The target is an L-threonylcarbamoyladenylate synthase from Euryarchaeota.

Target sequence: MKISVSITEAVDLLKHGDVVVYPTETVYGLGCDIYSKNAVKKIYEIKKRPSDKPLSIAVADFDTIEDLAFIPNRDILRILLSRPITVVLKKKRSVPDYITGNSNKIGIRLPQHPIAYDLIKNFGSPITSTSANISGGAPPKSIDQVMLDIPFIDGGVVSGIPSTVVDLIDKKIIRSGIDDDFVMNILKDFMRKI

Starting nanobody, numbered sequentially along the chain: QVQLQESGGGLVQAGGSLRLSCAASGRTDEIFEMGWFRQAPGKEREFVAAIWLISGTANYADSVKGRFTISRDNAKNTVYLQMNSLKPEDTAVYYCAARLLSDESSNEWYWGQGTQVTVSS

This is the structural model for those sequences.
Amino acid sequence: MKISVSITEAVDLLKHGDVVVYPTETVYGLGCDIYSKNAVKKIYEIKKRPSDKPLSIAVADFDTIEDLAFIPNRDILRILLSRPITVVLKKKRSVPDYITGNSNKIGIRLPQHPIAYDLIKNFGSPITSTSANISGGAPPKSIDQVMLDIPFIDGGVVSGIPSTVVDLIDKKIIRSGIDDDFVMNILKDFMRKI
Amino acid sequence: QVQLQESGGGLVQAGGSLRLSCAASGRTDEIFEMGWFRQAPGKEREFVAAIWLISGTANYADSVKGRFTISRDNAKNTVYLQMNSLKPEDTAVYYCAARLLSDESSNEWYWGQGTQVTVSS
Repeated sequence: MKISVSITEAVDLLKHGDVVVYPTETVYGLGCDIYSKNAVKKIYEIKKRPSDKPLSIAVADFDTIEDLAFIPNRDILRILLSRPITVVLKKKRSVPDYITGNSNKIGIRLPQHPIAYDLIKNFGSPITSTSANISGGAPPKSIDQVMLDIPFIDGGVVSGIPSTVVDLIDKKIIRSGIDDDFVMNILKDFMRKI
Repeated sequence: QVQLQESGGGLVQAGGSLRLSCAASGRTDEIFEMGWFRQAPGKEREFVAAIWLISGTANYADSVKGRFTISRDNAKNTVYLQMNSLKPEDTAVYYCAARLLSDESSNEWYWGQGTQVTVSS
């Protein structure tokens, strides 16, 4: 039985190692404290996701990214993250290995949705960034479409178009989504400046 | 292992200020975030403030925003908590905390011994 929660209640859930559903400008996400191994394990169980498939993370502050990952070009990263784009970077050891499996890469999102921003900012630490559905299912754009029995913040209907995932290490689009033509143009400019 | 040594606690009148310090030693190259928690008698330990050591990005509990400021001196492996406009409800033992890099488990907080802050009315 799904329960609607406030941002304050959701922050308290995160602090106690629990999982929450939250809106983004793209789809509804499933969040937990990345530094709670048990909470991340719950994410994998809820999603029926193989433990070797990495999760992405969401941050509220751009500057925090340099604590979590190596940034090849700050200006390009800032431009990309001003949009609903997930950017893959080489992780630092401050990102636990259980988030990324065997990979040294981490997907990072800076959510534009004010509820997601406020949730992460008030929590004060990164949270998981993954769609609120069982793996292989359709990412939800409204609470009605969230089939998970998890506490949720209702942000109404969101776009339903997943973020574009771009790899800044290998300079390629991994997943097409919102704004992929803009991302291609940015990648072309990045490659010319090497 | 990592050792966290708090200092600067004491007794202060309401409306006053204190500055807490926390010096880290041992495994300091593994620390990536430091912060402060507090525990009043009969209550659970609660988050106060934290700072990411590379970026200097700080986060605060709502109850202290605008009154407390966390800062760092990476050369000294030290963080500070400047506490202004102190209130009697700020009375607590204040614990320094640090997150260390780990390949195996969570990057959970490691704790100092605590320093008493008492705010008299």

All structures and binding outcomes here are computed predictions, not measurements.

The first candidate carries T57→H in the nanobody's CDR2, where threonine rests against the target's D61. Is this predicted to compromise recognition of the target?

Result: Yes, predicted recognition is severely compromised. No reliable pose emerges, perhaps because the ring is too bulky for this spot. The starting design remains the current lead.

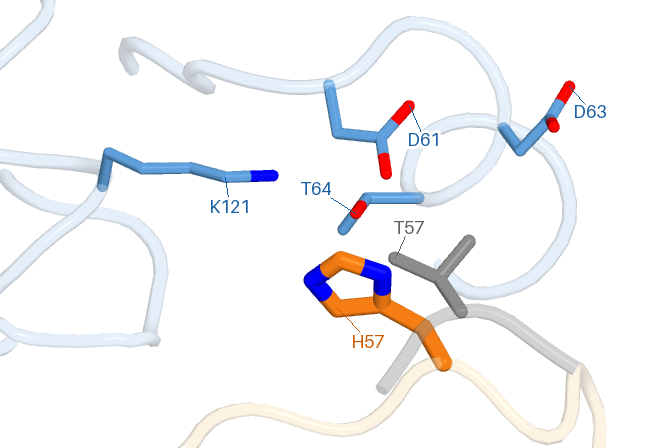
T57→H beside D61, D63, T64 and K121, with the old side chain gray, the new one orange and target residues blue. Only one of the repeated predictions is pictured each time, with dashes for its possible hydrogen bonds; the text follows the consensus of the predictions, so the two can differ.

In CDR3, the binder's L101 lies against the target's R93 and S94. What does L101→A do to modelled binding?

Result: It strengthens modelled binding, and this candidate becomes the current lead. Alanine keeps only the R93 contact. A smaller side chain may let CDR3 settle more comfortably against this polar target loop.

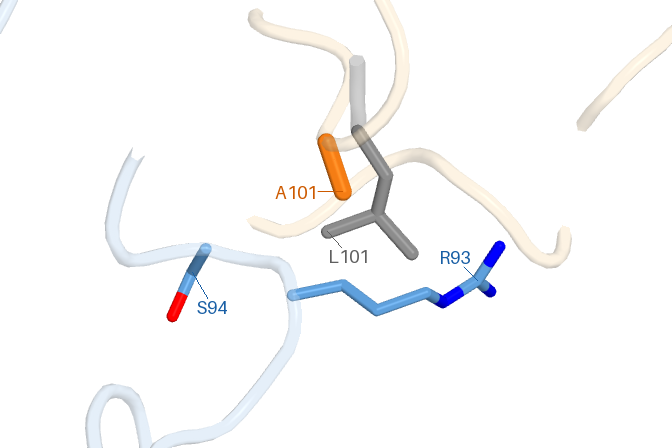
L101→A with the target's R93 and S94.

The binder's I54 in CDR2 touches the target's E66 and D67, hydrogen-bonding to D67 through its backbone, while N107 in CDR3 contacts the target's Y35. Before I54→L with N107→G goes on an order sheet, is the pair expected to hurt binding?

Result: No, it is predicted to help, and both substitutions enter the current lead. L54 keeps the E66 contact and the backbone bond, while G107 only grazes Y35. The binder's D103 gains a salt bridge to the target's R93, and its S106 bonds to the R93 backbone and meets P96. Glycine may free CDR3 to adjust, but neither substitution is tested alone.

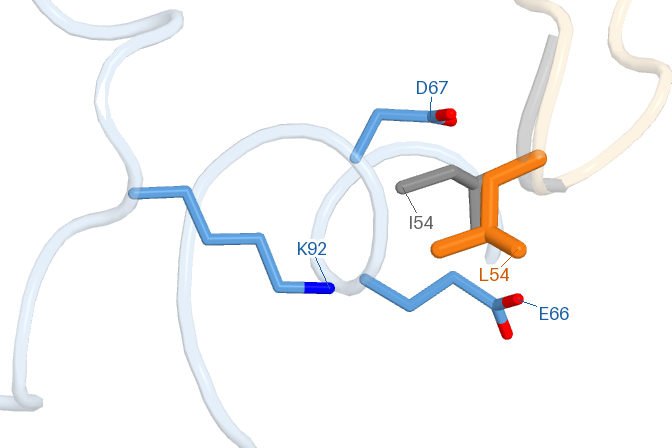
I54→L with the target's E66, D67 and K92.

The binder's L53 in CDR2 only brushes the target's D67. What is the predicted binding consequence of L53→V?

Result: None. Valine is just as peripheral, which probably explains the tolerance, although the neighboring L54 picks up contact with D67. The current lead stays.

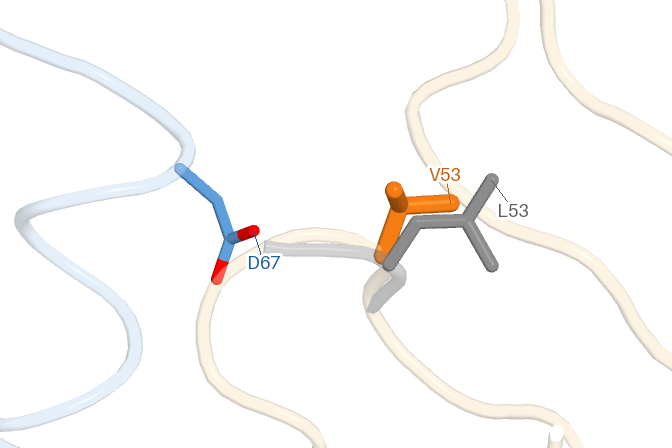
L53→V with the target's D67.

The binder's A101 sits against the target's R93. For predicted binding, is A101→H an upgrade or a downgrade?

Result: A downgrade, so alanine stays. Histidine keeps the contact and even adds a hydrogen bond to R93. As with leucine, the extra bulk seems to cost more than the extra contact returns.

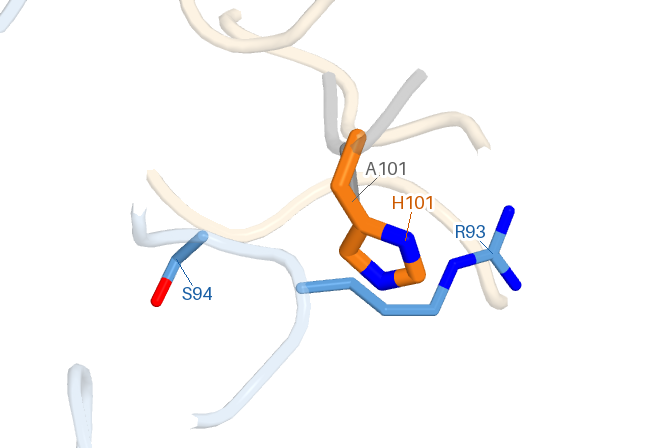
A101→H with the target's R93 and S94.

This candidate pairs T57→I with A101→Y, at binder positions touching the target's D61 and R93 respectively. How is affinity expected to change?

Result: Predicted affinity falls sharply, and the pair is dropped. I57 reaches D61, D63 and T64, and Y101 covers R93 and S94, so broader contact is no guarantee. Tyrosine is suspect given the other large residues at 101, but isoleucine could contribute.

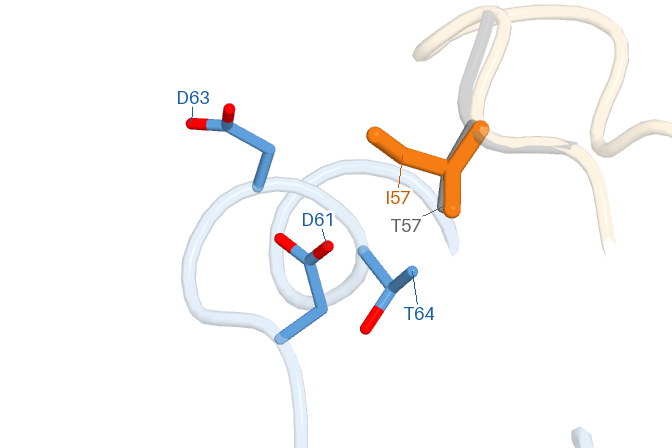
T57→I with the target's D61, D63 and T64.

The binder's E33 in CDR1 has no lasting target contact, and S102 in CDR3 just skims the target's R93. Does E33→Q with S102→D compromise recognition in the model?

Result: No, predicted recognition is essentially unaffected, and the current lead stays. Q33 remains out of contact, and D102 forms no salt bridge. The binder's A101 gains a backbone hydrogen bond to R93, but its N59 loses one to the target's G124 backbone, and its D103 nears the target's like-charged D97. These shifts may cancel.

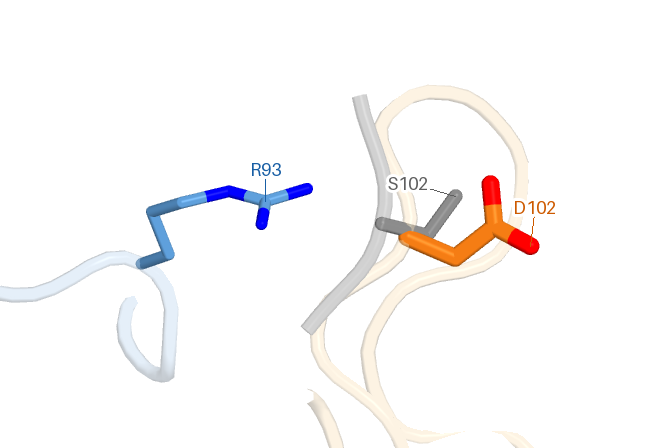
S102→D with the target's R93.

The next candidate combines E30→D, E33→Q and T57→V. The binder's E30 in CDR1 hardly reaches the target's R93, E33 makes no consistent contact, and T57 meets the target's D61. What does the trio do to predicted binding?

Result: It strengthens predicted binding, and all three join the current lead. D30 forms a salt bridge with R93, V57 spans D61, D63 and T64, and Q33 stays out of contact. The binder's N59 loses its hydrogen bond to the target's G124. The added charge pair and valine's compact fit are both plausible causes, and they cannot be separated here.

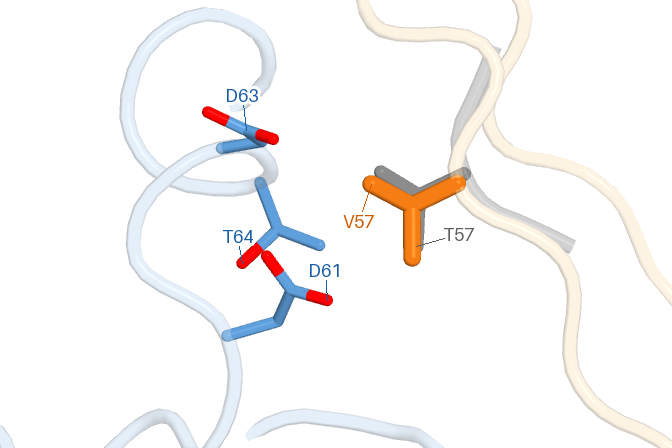
T57→V with the target's D61, D63 and T64.

The binder's V57 now covers the target's D61, D63 and T64, and R99 in CDR3 leans on the target's Y35. Would V57→T with R99→E be expected to hurt binding?

Result: Yes, predicted binding suffers badly, with no dependable pose, and the pair is rejected. Earlier leads tolerate threonine, so suspicion falls on the charge reversal. Arginine can lie along an aromatic ring and suits a largely acidic surface, which glutamate could repel.

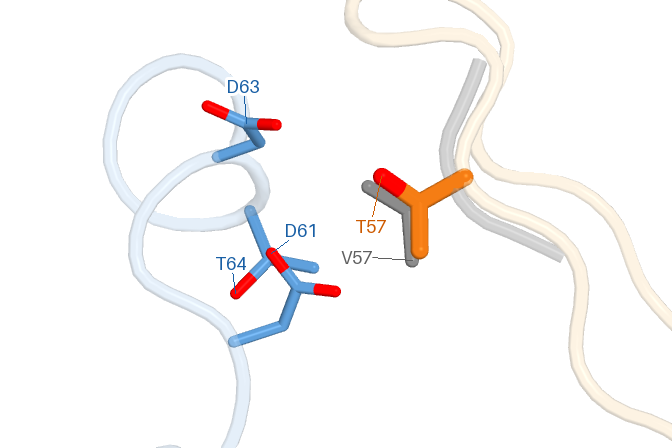
V57→T laid onto the earlier design's pose, with the target's D61, D63 and T64.

Consider Q33→S with R99→D, where the binder's Q33 has no persistent contact and R99 touches the target's Y35. What verdict describes the predicted effect on binding?

Result: Collapse. The model cannot place this candidate with confidence, and the current lead stays. An acid at 99 is again the likelier cause, though it again has a companion substitution.

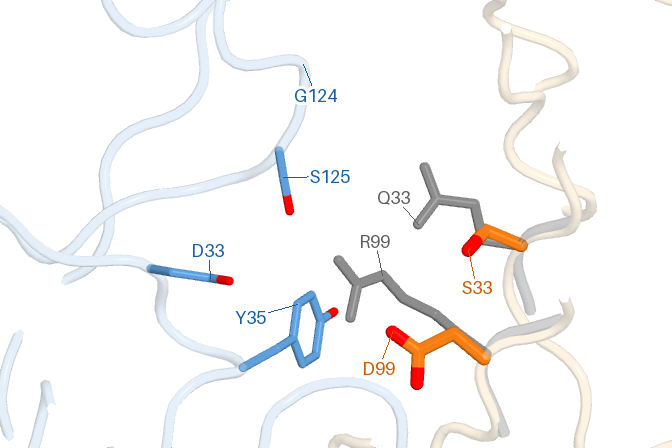
R99→D and Q33→S laid onto the earlier design's pose, with the target's D33, Y35, G124 and S125.

The binder's L53 grazes the target's D67, R99 meets Y35, and A101 meets R93. Is L53→F with R99→S and A101→I a predicted upgrade or downgrade?

Result: A steep downgrade, with no trustworthy pose, so none is kept. Losing arginine and enlarging position 101 both echo earlier setbacks, and phenylalanine's part is unknown.

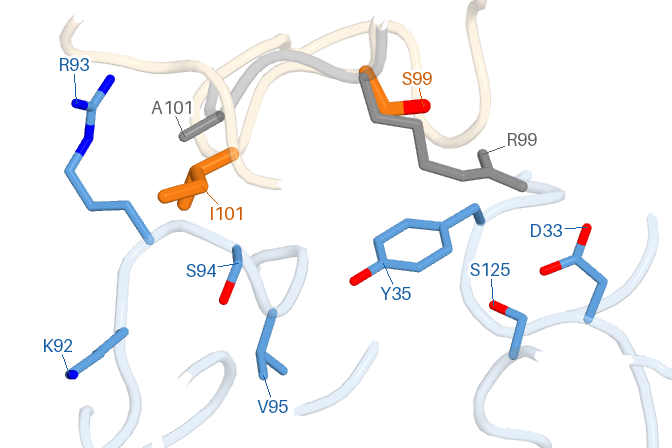
A101→I and R99→S laid onto the earlier design's pose, with the target's D33, Y35, K92, R93, S94, V95 and S125.

In CDR1, the binder's F32 nestles against the target's Y35 and S94. How does F32→K change predicted affinity?

Result: It lowers it greatly, and phenylalanine stays. Lysine touches the same residues, and new contacts appear, including a salt bridge from the binder's R99 to the target's D33. However, the binder's D103 and S106 lose their bonds to R93, and V57 leaves the target's T64. A flexible, charged chain probably seats the binder less well than an aromatic ring.

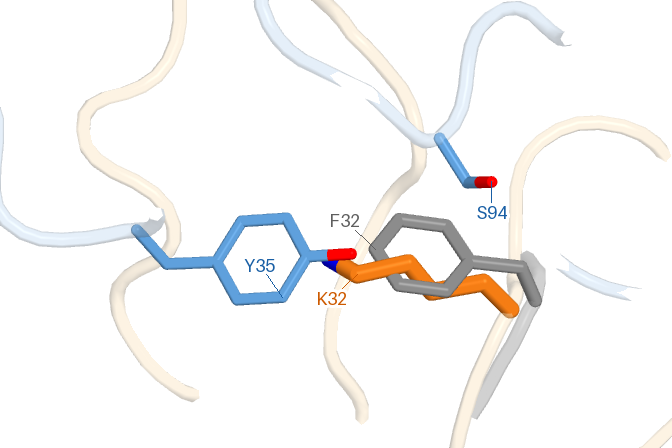
F32→K with the target's Y35 and S94.

This candidate carries F32→Y, L54→I and S55→A. The binder's F32 contacts the target's Y35 and S94. L54 and S55 both touch the target's E66 and bond to D67 through their backbones, and the serine hydroxyl adds another bond to D67. Is recognition predicted to be compromised?

Result: Yes, heavily in the model, and the current lead stays. Y32 keeps both contacts and I54 touches E66 and D67. A55 shifts to D63, retaining only its backbone bond to D67, while V57 loses T64. The starting design has isoleucine at 54, so the missing serine hydroxyl or the added tyrosine hydroxyl is the likelier cause.

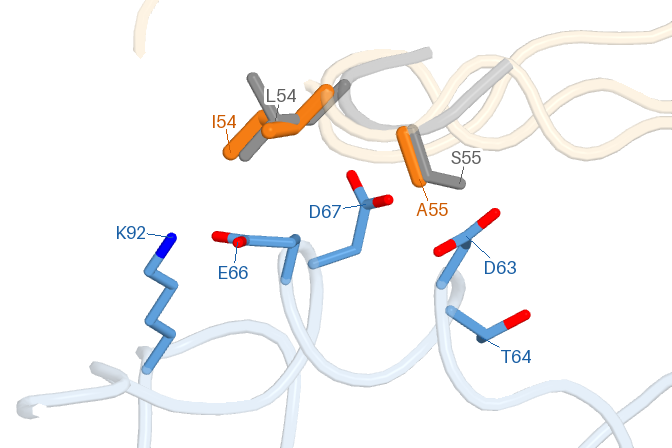
S55→A and L54→I with the target's D63, T64, E66, D67 and K92.

The binder's M34 in CDR1 has no sustained contact with the target. What does M34→S do to computed binding?

Result: Nothing notable; computed binding holds steady. Serine is also out of contact, which probably explains why. The current lead keeps methionine.

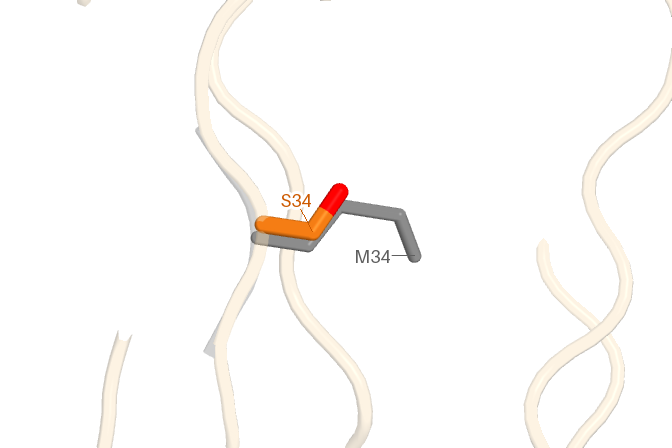
M34→S, with no target residue close enough to be drawn.

The binder's V57 contacts the target's D61, D63 and T64, while E104 in CDR3 only brushes the target's K37. Before ordering V57→L with E104→G, should we expect it to hurt binding?

Result: Yes, predicted binding suffers, and neither is adopted. L57 loses D63, and G104 only skirts the target's K37, D97 and Y98. Leucine may fit less snugly than valine, or the glutamate's charge may have been useful near K37.

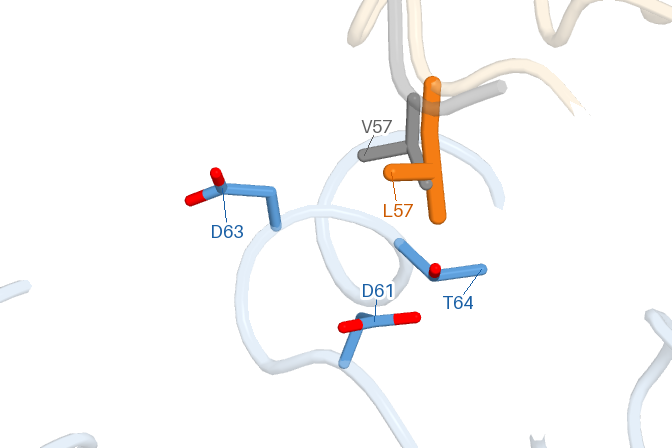
V57→L with the target's D61, D63 and T64.

The binder's L54 and S55 lie against the target's E66 and hydrogen-bond to D67. What is the predicted binding consequence of L54→N with S55→N?

Result: Collapse. No credible pose is found, and the current lead stays. Asparagine can donate hydrogen bonds, but the pair may reproduce neither leucine's packing nor serine's short reach to D67.

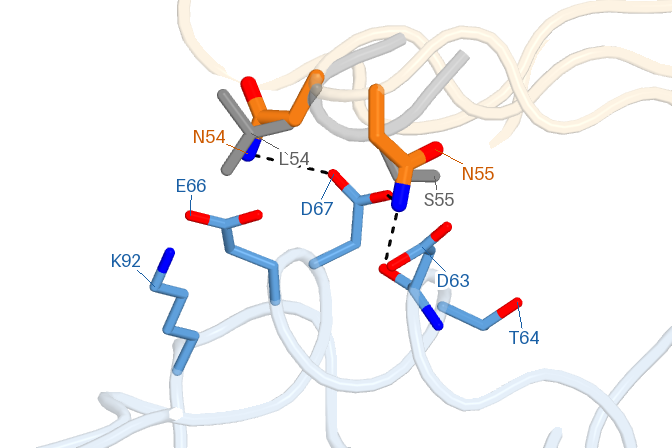
S55→N and L54→N with the target's D63, T64, E66, D67 and K92.

In CDR2, the binder's W52 touches the target's Y35, D67, L68 and P126. Is W52→S an upgrade or a downgrade for modelled binding?

Result: A severe downgrade, leaving the pose uncertain, so tryptophan stays. Serine is probably far too small to fill the largely nonpolar patch that the indole ring covers.

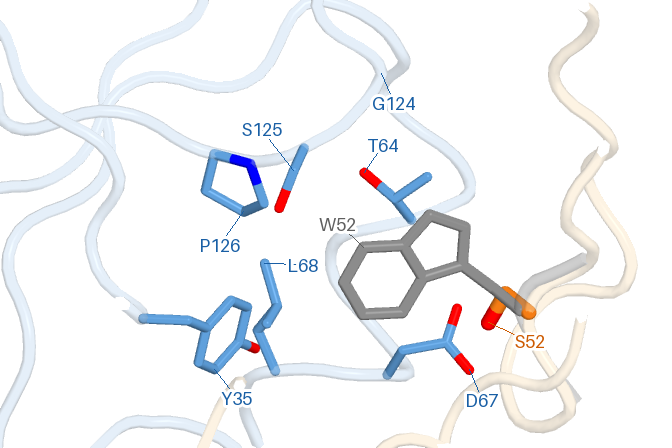
W52→S laid onto the earlier design's pose, with the target's Y35, T64, D67, L68, G124, S125 and P126.

The binder's S55 bonds to the target's D67 and touches E66, R99 rests on Y35, and S106 bonds to the R93 backbone beside P96. How do S55→H, R99→H and S106→Y together change expected affinity?

Result: Expected affinity drops steeply, no convincing pose emerges, and the candidate is set aside. Rings may crowd the two serine sites, and arginine is lost again, but no single substitution can be blamed.

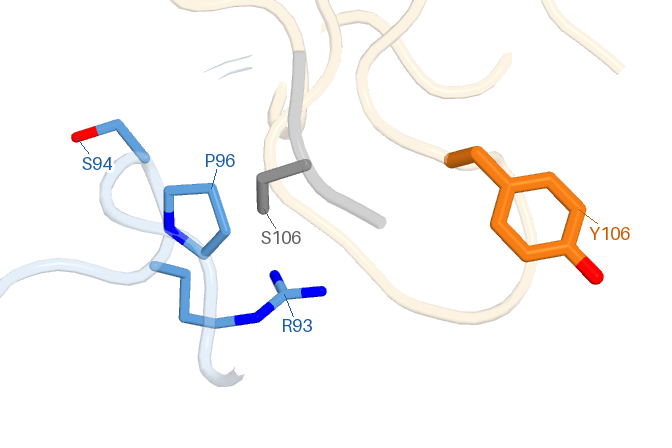
S106→Y laid onto the earlier design's pose, with the target's R93, S94 and P96.

The best design overall is the current lead, carrying E30→D, E33→Q, I54→L, T57→V, L101→A and N107→G. It is predicted to bind far better than the start, with a confidently modelled interface.

Final sequence: QVQLQESGGGLVQAGGSLRLSCAASGRTDDIFQMGWFRQAPGKEREFVAAIWLLSGVANYADSVKGRFTISRDNAKNTVYLQMNSLKPEDTAVYYCAARLASDESSGEWYWGQGTQVTVSS

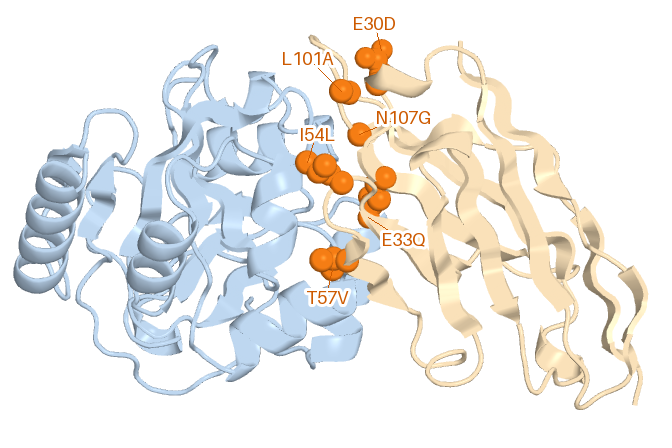
The whole final complex, with the target pale blue, the binder pale orange and side chains that differ from the start as orange spheres.

The predictions favor aromatic side chains around the target's Y35: the binder's F32, which also meets S94, and W52, which extends to D67, L68 and P126. They also favor keeping the binder's R99 against Y35. Every candidate lacking it fares far worse, though each carries other substitutions too.

Along the target's acidic stretch from D61 to D67, the favored binder has leucine at 54, serine at 55 to hydrogen-bond with D67, and a compact valine at 57. Around the target's R93, it offers aspartates at 30 and 103 for salt bridges, serine at 106 for a backbone bond, and a small alanine at 101, with glycine at 107 possibly easing the fit. Of these, only alanine's benefit is shown in isolation.

Binder positions 33, 34, 53 and 102 make little contact and tolerate some change. The predictions argue against bulk at 101, histidine at 57, lysine at 32 and shrinking W52, and less certainly against acids at 99 or replacing S55.